# Mutating a minibinder against a HicB-like antitoxin

The target was the HicB-like antitoxin of toxin-antitoxin system domain-containing protein.

Target sequence: MERNYTAFIFKDEGGYTVSFPDLPGCISVASTLDGAYSKARDVLPAYLDVMRAENMNIPEPTPYENVVLSEENSENFVAKVLAPAKMPGQMVRTNITIDSYLLEAIDRISTNRSAFFNELAEQEVKRRTAV

Starting binder sequence: SARERARRQIERLIAKLFLRIPGLSEREVAEGLEELDRQAEAVIQANGGDPELRDYFRRMGRTLRQFAREALRARQ

Modelled complex:
């Protein structure tokens, strides 16, 4: 499931700052404008993962046309853009049975079992549902 | 890369603070921002004092204070 959050890009002394009015504290910086566009998309997963980990409701995006620039931010304003975000599902506790040697191998290459399984499952679901 | 992981660590610290702001007083937000500075410095030092990480966080400092003020003024 994908949603679009509006980001503002501002010019600062060393480059550009990206922020999301609907997601307080979801900010990043880049040296170039192209980098700022890239960062607008890249910062969202980390922020949304924190919200999920804290069991918080993720705010719905304000419609693009309704997102307004505050007067305090207007001087350095560069762009208002849509950034797509892949929305995280709620984490559900479940039990599985797995070969003990396979689990040991996973632990040697991963510091977080849940993240490992979720990434692998996502890749395989995409593969099986592609085309 | 180690630098990318460190940036993500800093981004998570910022998010954790800002998600708590609706329940904090103005004084507590100021204290939280000071603690964020210490936490970010610890991440930077753990990565060899990487000057790009330090510059990355320093540049966000003004923006963080501005957005904290906006978050305090928002009705919750």
């Amino acid at each position: 499931m994908e949603r679009n959050y509006t980001a503002f890009i501002f010019k600062d002394e060393g480059g550009y700052t990206v922020s999301f009015p609907d997601l307080p504290g979801c900010i990043s910086v880049a040296s170039t404008l192209d980098g700022a566009y890239s960062k607008a998309r890249d910062v969202l997963p980390a922020y949304l993962d924190v919200m999920r980990a804290e069991n918080m409701n993720i705010p719905e995006p304000t419609p693009y046309e309704n997102v307004v620039l505050s007067e305090e931010n207007s001087e350095n304003f560069v762009a208002k853009v849509l950034a797509p975000a892949k929305m995280p599902g709620q984490m559900v506790r479940t039990n599985i049975t797995i070969d003990s040697y396979l689990l040991e191998a996973i632990d040697r290459i991963s510091t977080n079992r849940s993240a490992f399984f979720n990434e692998l499952a996502e890749q395989e679901v995409k593969r099986r549902t592609a085309v | 890369s180690a630098r990318e992981r460190a940036r993500r660590q800093i981004e998570r610290l910022i998010a954790k603070l800002f998600l708590r702001i609706p329940g904090l007083s103005e004084r507590e937000v100021a204290e939280g921002l000071e603690e964020l500075d210490r936490q970010a410095e610890a991440v930077i030092q753990a990565n060899g004092g990487d000057p790009e990480l330090r510059d990355y966080f320093r540049r966000m400092g003004r923006t963080l204070r501005q957005f904290a003020r906006e978050a305090l003024r928002a009705r919750q």

All structures and binding outcomes were predicted by computation, and none was measured.

## Step 1: Arg69Asn

Carrying Arg69Asn, the binder was about unchanged in predicted binding from the starting design, which remained the incumbent, or best design so far. The mutation removed a salt bridge from binder helix 3 to target Glu72, so that ion pair apparently contributed little.

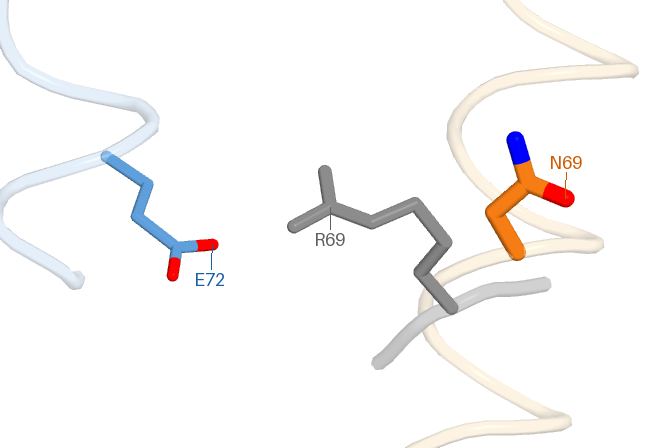
Arg69Asn, with the old side chain in gray, the new one in orange and target Glu72 in blue. Each close-up shows one of several predicted models, with close polar atoms joined by dashes; a bond that most other predictions lack is treated as absent in the text.

## Step 2: Arg73Asn

The computed affinity of the Arg73Asn variant came out even with the incumbent's, and the mutation was dropped. Neither side chain at this helix 3 position made steady contact with the target.

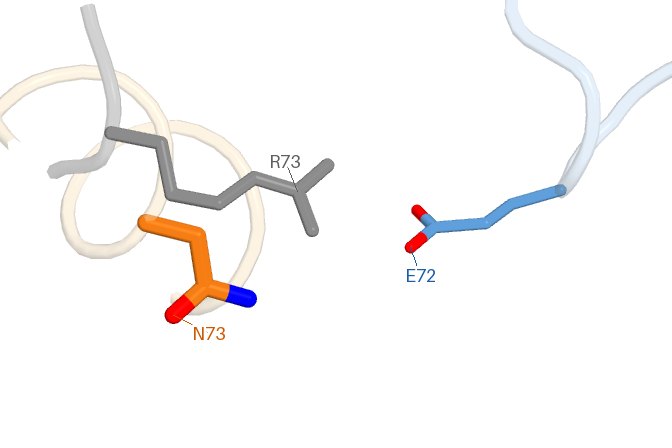
Arg73Asn, shown with target Glu72.

## Step 3: Glu70Val

The Glu70Val variant was predicted to bind less tightly than the incumbent and was set aside. Binder Glu70, on helix 3, had hydrogen-bonded to target Ser70 and Asn73, despite the like charge of target Glu72 nearby. The variant could not be placed reliably, but valine's inability to form those bonds offered a plausible reason.

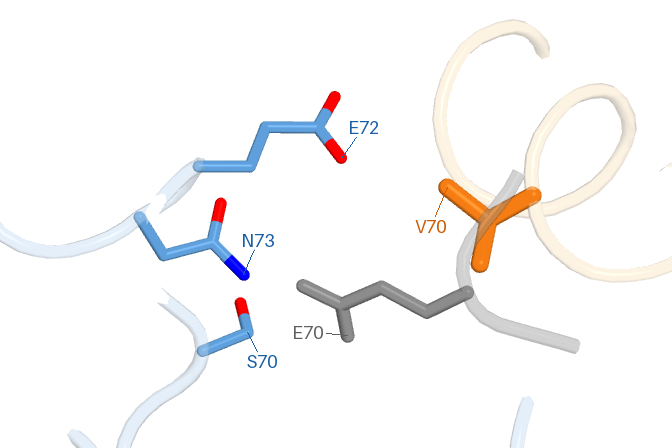
Glu70Val, with target Ser70, Glu72 and Asn73.

## Step 4: Phe18Ala

With Phe18Ala, the design was a stronger predicted binder and became the incumbent. On helix 1, phenylalanine had rested against target Pro24 and Gly25, whereas alanine touched only Gly25.

Elsewhere, binder Glu11 and Arg62 gained salt bridges to target Lys39 and Asp12 respectively, while the losses included a hydrogen bond from binder Tyr56 to target Ser28. Removing the ring may have let the helices settle more favorably.

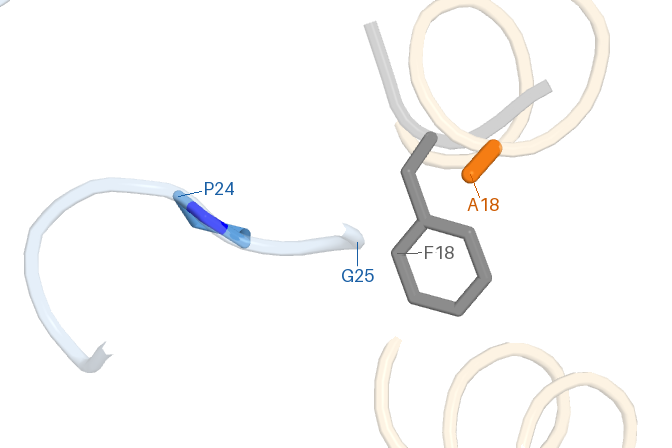
Phe18Ala, with target Pro24 and Gly25.

## Step 5: Leu19Phe

Modelled binding after Leu19Phe was weaker, and the incumbent stood. The helix 1 leucine had nestled among target Tyr47, Val50, Met51 and Met56, but phenylalanine kept only Tyr47 and Met56. A flat, rigid ring probably fitted this hydrophobic patch less well.

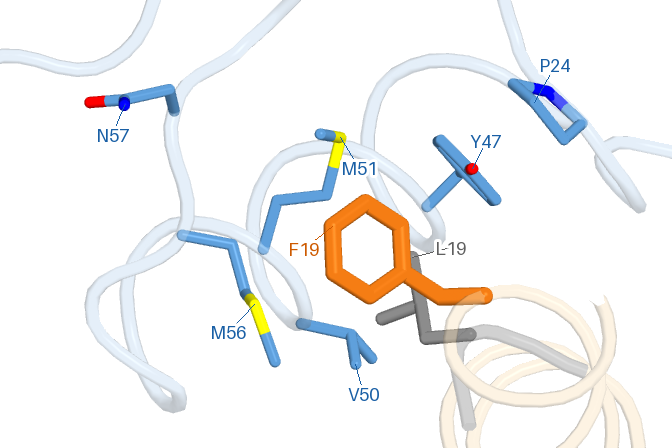
Leu19Phe, with target residues including Tyr47, Val50, Met51 and Met56.

## Step 6: Ala18Lys

Given Ala18Lys, predicted binding dropped sharply, so alanine stayed. It had sat against target Gly25, and the lysine variant yielded no trustworthy arrangement. Since alanine outperformed both phenylalanine and lysine, the space beside this target loop seemed to suit a small residue.

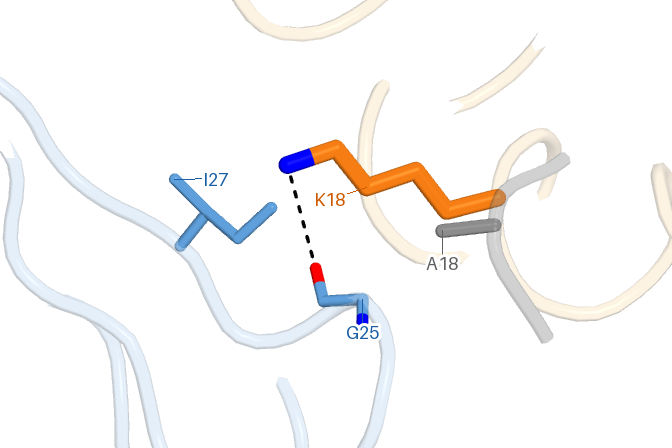
Ala18Lys, with target Gly25 and Ile27.

## Step 7: Arg12Ile and Phe67Glu

Carrying Arg12Ile and Phe67Glu, the binder improved on the incumbent in predicted binding, and both mutations were kept. On helix 1, Ile12 packed against target Val50, which arginine had only grazed. On helix 3, Glu67 traded phenylalanine's contacts with target Pro24 and Gly25 for a hydrogen bond to the Gly25 backbone and packing against target Ile27.

Binder Arg59 also gained a salt bridge to target Asp12. Each new side chain seemed suited to its partner, nonpolar against valine and polar against backbone, but neither could be credited alone.

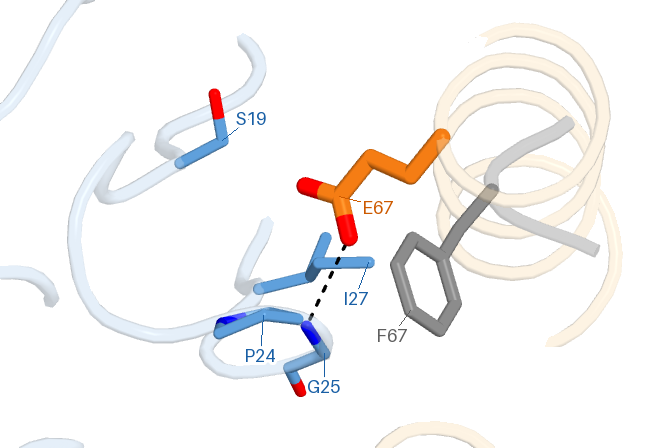
Phe67Glu, with target Ser19, Pro24, Gly25 and Ile27.

## Step 8: Arg7Met and Arg62Glu

The computed affinity of the variant with Arg7Met and Arg62Glu came out ahead, making it the incumbent. Met7, on helix 1, brushed target Lys39, where arginine had lacked a steady contact. Glu62, on helix 3, lost arginine's faint contacts with target Asp12 and Glu13. These small changes did not explain the gain.

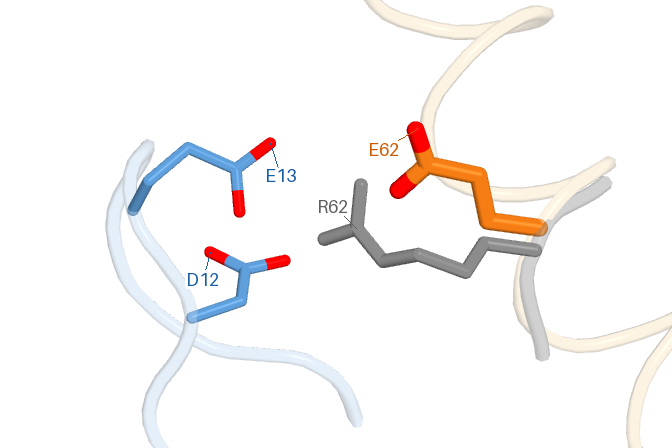
Arg62Glu, with target Asp12 and Glu13.

## Step 9: Arg8Leu and Arg59Phe

The variant with Arg8Leu and Arg59Phe was predicted to bind far less tightly than the incumbent and was discarded. Binder Arg8 had hydrogen-bonded to the backbone of target Asp42. Binder Arg59 had formed a salt bridge with target Asp12 and hydrogen bonds to the target backbone at Tyr16 and Ala30.

The new complex was uncertain, but neither replacement side chain could supply such bonds. Either loss, or both, might have been responsible.

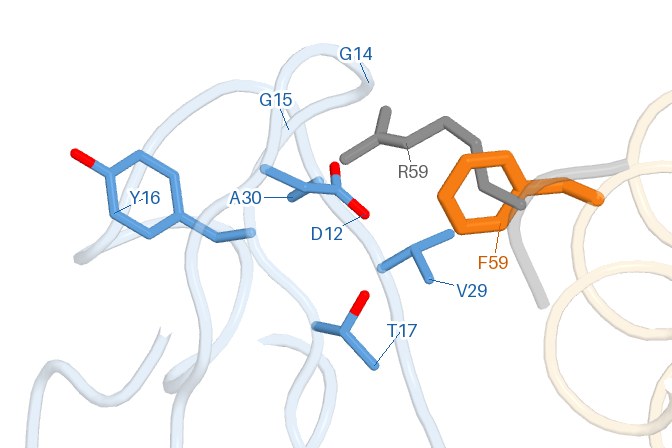
Arg59Phe, with target residues including Asp12, Tyr16, Val29 and Ala30.

## Step 10: Ile14Met and Met60His

With Ile14Met and Met60His, the design was a much weaker predicted binder, and the incumbent held. Binder Ile14 had lightly touched target Gly25 and Ile27, while binder Met60 had covered Ile27 and Val29 on a target strand. Polar histidine may have suited that greasy surface poorly, though the paired mutations and the lack of a dependable structure left the cause open.

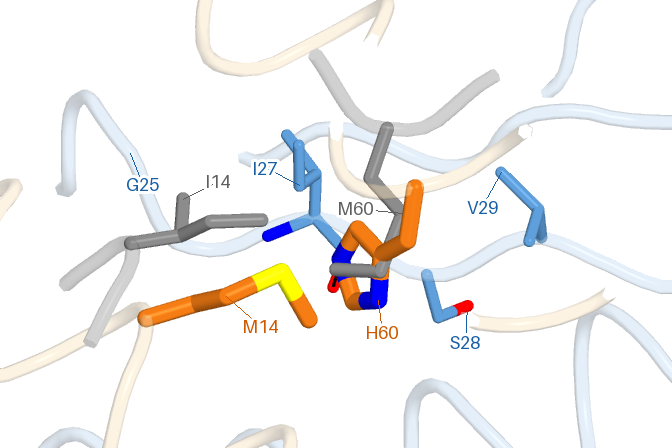
Met60His and Ile14Met, with target Gly25, Ile27, Ser28 and Val29.

## Step 11: Glu62Tyr and Thr63Trp

Modelled binding after Glu62Tyr and Thr63Trp was far weaker, and neither was kept. Binder position 62 had no steady partner before or after. Trp63 preserved threonine's contacts with target Thr17 and Ile27 and added target Phe10. The contacts did not account for the loss: more packing was no guarantee of a better design.

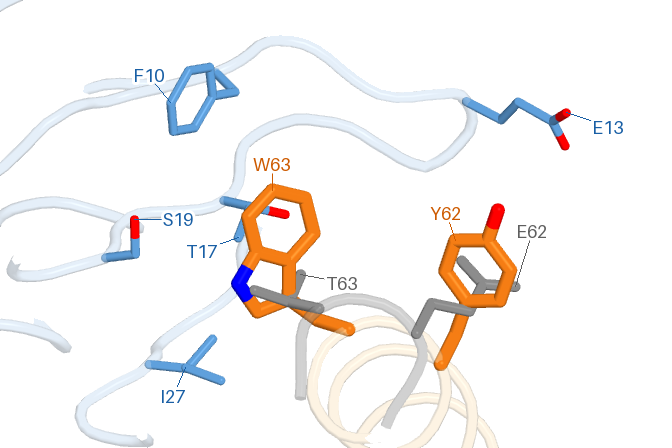
Thr63Trp and Glu62Tyr, with target residues including Phe10, Glu13, Thr17 and Ile27.

## Step 12: Leu19Met and Glu67Tyr

Given Leu19Met and Glu67Tyr, predicted binding fell far below the incumbent's, and the pair was rejected. Binder Met19 retained leucine's partners and added target Val50. Binder Tyr67 leaned on target Pro24, giving up the Gly25 hydrogen bond and Ile27 contact. Binder Arg8 also lost its bond to target Asp42, so lost backbone bonds may have outweighed the added packing.

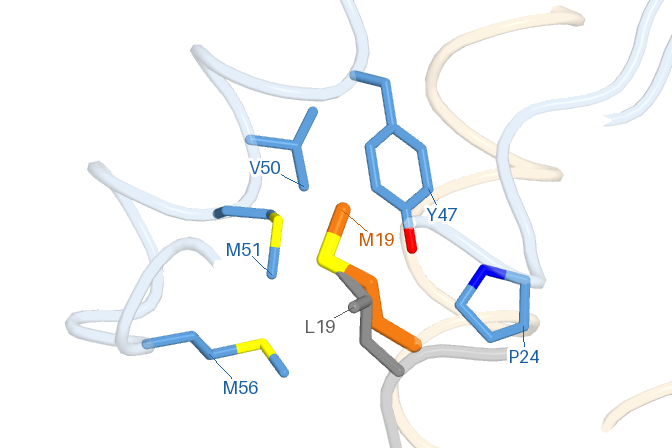
Leu19Met, with target Pro24, Tyr47, Val50, Met51 and Met56.

## Step 13: Met7Gln and Glu70Leu

Carrying Met7Gln and Glu70Leu, the binder was impaired in predicted binding, leaving the incumbent in place. Gln7 hydrogen-bonded to target Lys39, and Leu70 replaced a like-charge approach to target Glu72 with packing. Both changes looked helpful, so the contacts gave no explanation, although the result echoed that of the nonpolar Glu70Val.

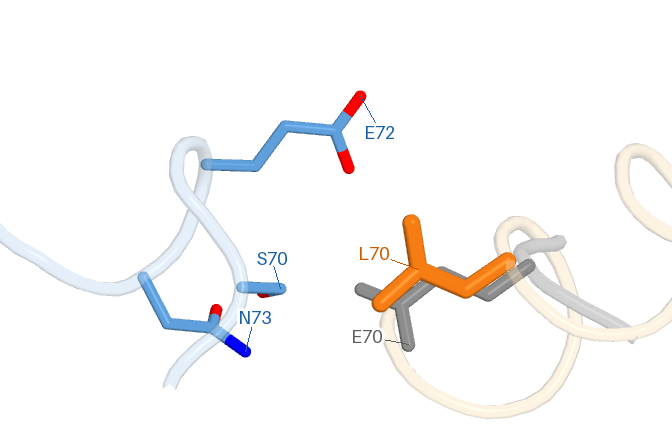
Glu70Leu, with target Ser70, Glu72 and Asn73.

## Step 14: Leu19Trp

The computed affinity of the Leu19Trp variant came out far behind the incumbent's, so leucine stayed. Tryptophan touched target Met51 and Met56 but lost Tyr47. Binder Lys16 gained a salt bridge to target Glu54, while binder Arg8 lost its backbone hydrogen bond. As with phenylalanine, a bulky ring probably disturbed the seating of helix 1.

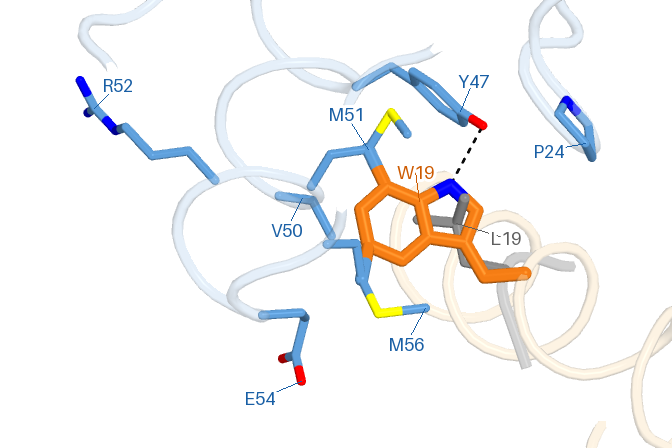
Leu19Trp, with target residues including Tyr47, Met51, Glu54 and Met56.

## Step 15: Glu11Lys and Glu67Asp

The variant with Glu11Lys and Glu67Asp was predicted to bind far less tightly than the incumbent and was dropped. Binder Glu11 had lain against target Val43, and binder Glu67 had bonded to the backbone of target Gly25. No reliable complex emerged. The new lysine might have repelled target Lys39, or the shorter aspartate might have failed to reach Gly25.

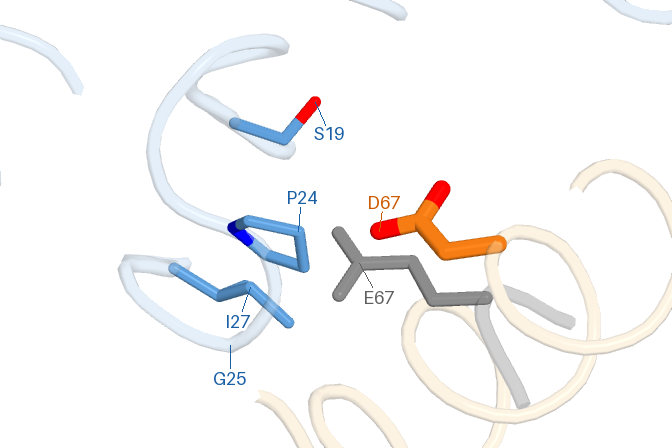
Glu67Asp, with target Ser19, Pro24, Gly25 and Ile27.

## Step 16: Tyr56Ser

With Tyr56Ser, the design was a far stronger predicted binder and became the incumbent. The helix 3 tyrosine had pressed against target Val29 and Lys39, whereas serine only skimmed Val29.

Meanwhile, binder Glu11 gained a hydrogen bond to target Ser28, and binder Leu19 and Arg59 gained packing against target Val50 and Asp12 respectively. The ring may have been propping the two proteins apart.

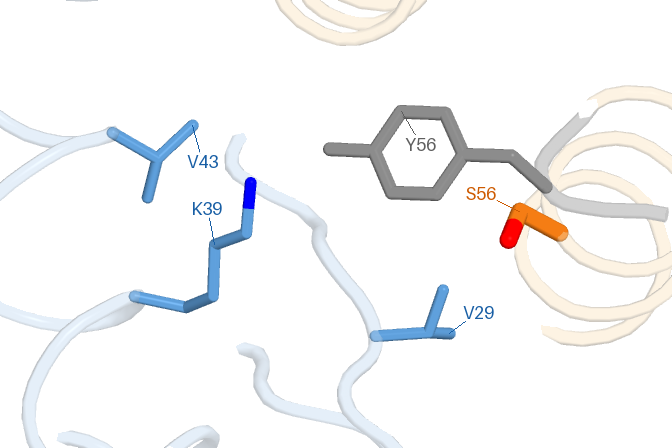
Tyr56Ser, with target Val29, Lys39 and Val43.

## Step 17: Ala15Met and Arg58His

Modelled binding after Ala15Met and Arg58His was about the same, and the incumbent stayed. Binder Met15 added target Ala46 to alanine's contact with Tyr47, but binder Leu19 lost target Val50, perhaps an even trade. Neither residue at binder position 58 engaged the target steadily.

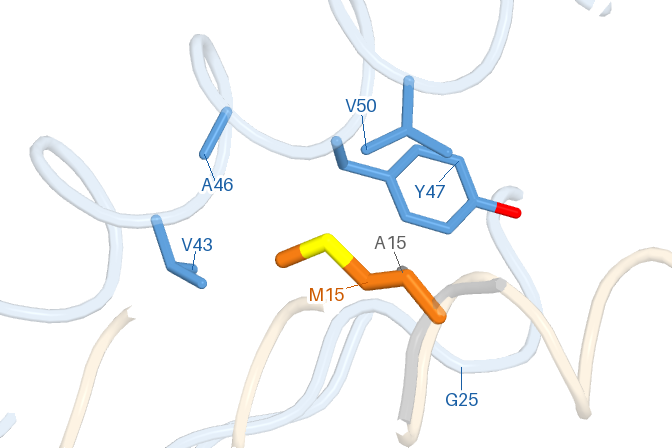
Ala15Met, with target residues including Ala46, Tyr47 and Val50.

## Step 18: Leu19Gly and Glu70Gln

Given Leu19Gly and Glu70Gln, predicted binding stayed level with the incumbent's, and neither was adopted. Binder Gly19 kept only glancing contact with target Met51 and Met56, while binder Gln70 replaced the like-charge approach to target Glu72 with a hydrogen bond. That bond may have offset the lost packing, or leucine may have mattered less than its contacts suggested.

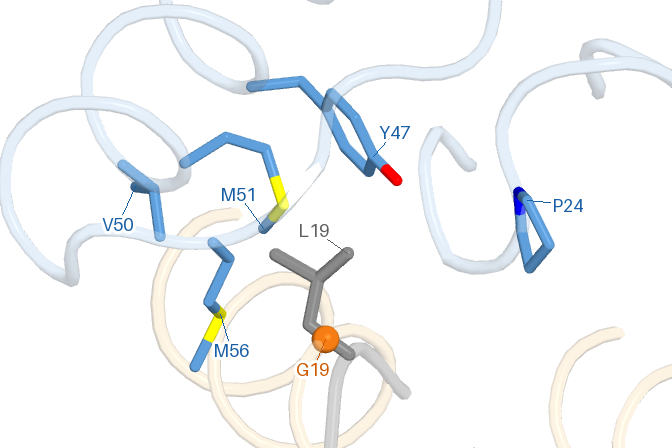
Leu19Gly, with target Pro24, Tyr47, Val50, Met51 and Met56.

## The final design

The best design was the incumbent from step 16, carrying Arg7Met, Arg12Ile, Phe18Ala, Tyr56Ser, Arg62Glu and Phe67Glu. Its predicted binding was far better than the starting design's, and its interface was modelled with confidence.

Final binder sequence: SARERAMRQIEILIAKLALRIPGLSEREVAEGLEELDRQAEAVIQANGGDPELRDSFRRMGETLRQEAREALRARQ

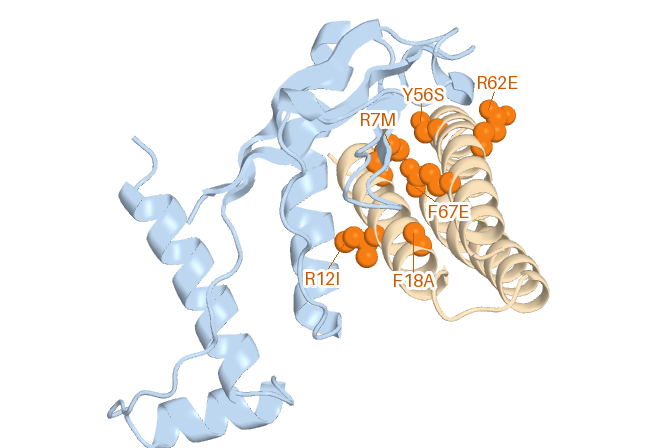
The final complex, with the target in pale blue, the binder in pale orange and the mutated side chains as orange spheres.

## What the predictions favored

On binder helix 1, the favored design set nonpolar Ile12, Ala15 and Leu19 against the target patch around Tyr47 and Val50. Binder Arg8 bonded to the target backbone, and binder Glu11 to target Ser28 and Lys39. On helix 3, Met60, Thr63 and Leu64 covered target Ile27, while binder Arg59 paired with target Asp12 and binder Glu67 reached the backbone of target Gly25. Support for most of these came only from contacts or paired mutations.

The clearest preference, isolated by single mutations, was for small side chains at binder positions 18 and 56. The predictions argued against aromatic rings at position 19 and nonpolar residues at position 70. More tentatively, they disfavored replacing Arg8, Glu11, Ile14, Arg59, Met60, Thr63 or Glu67, each of which was changed in a pair that fared far worse.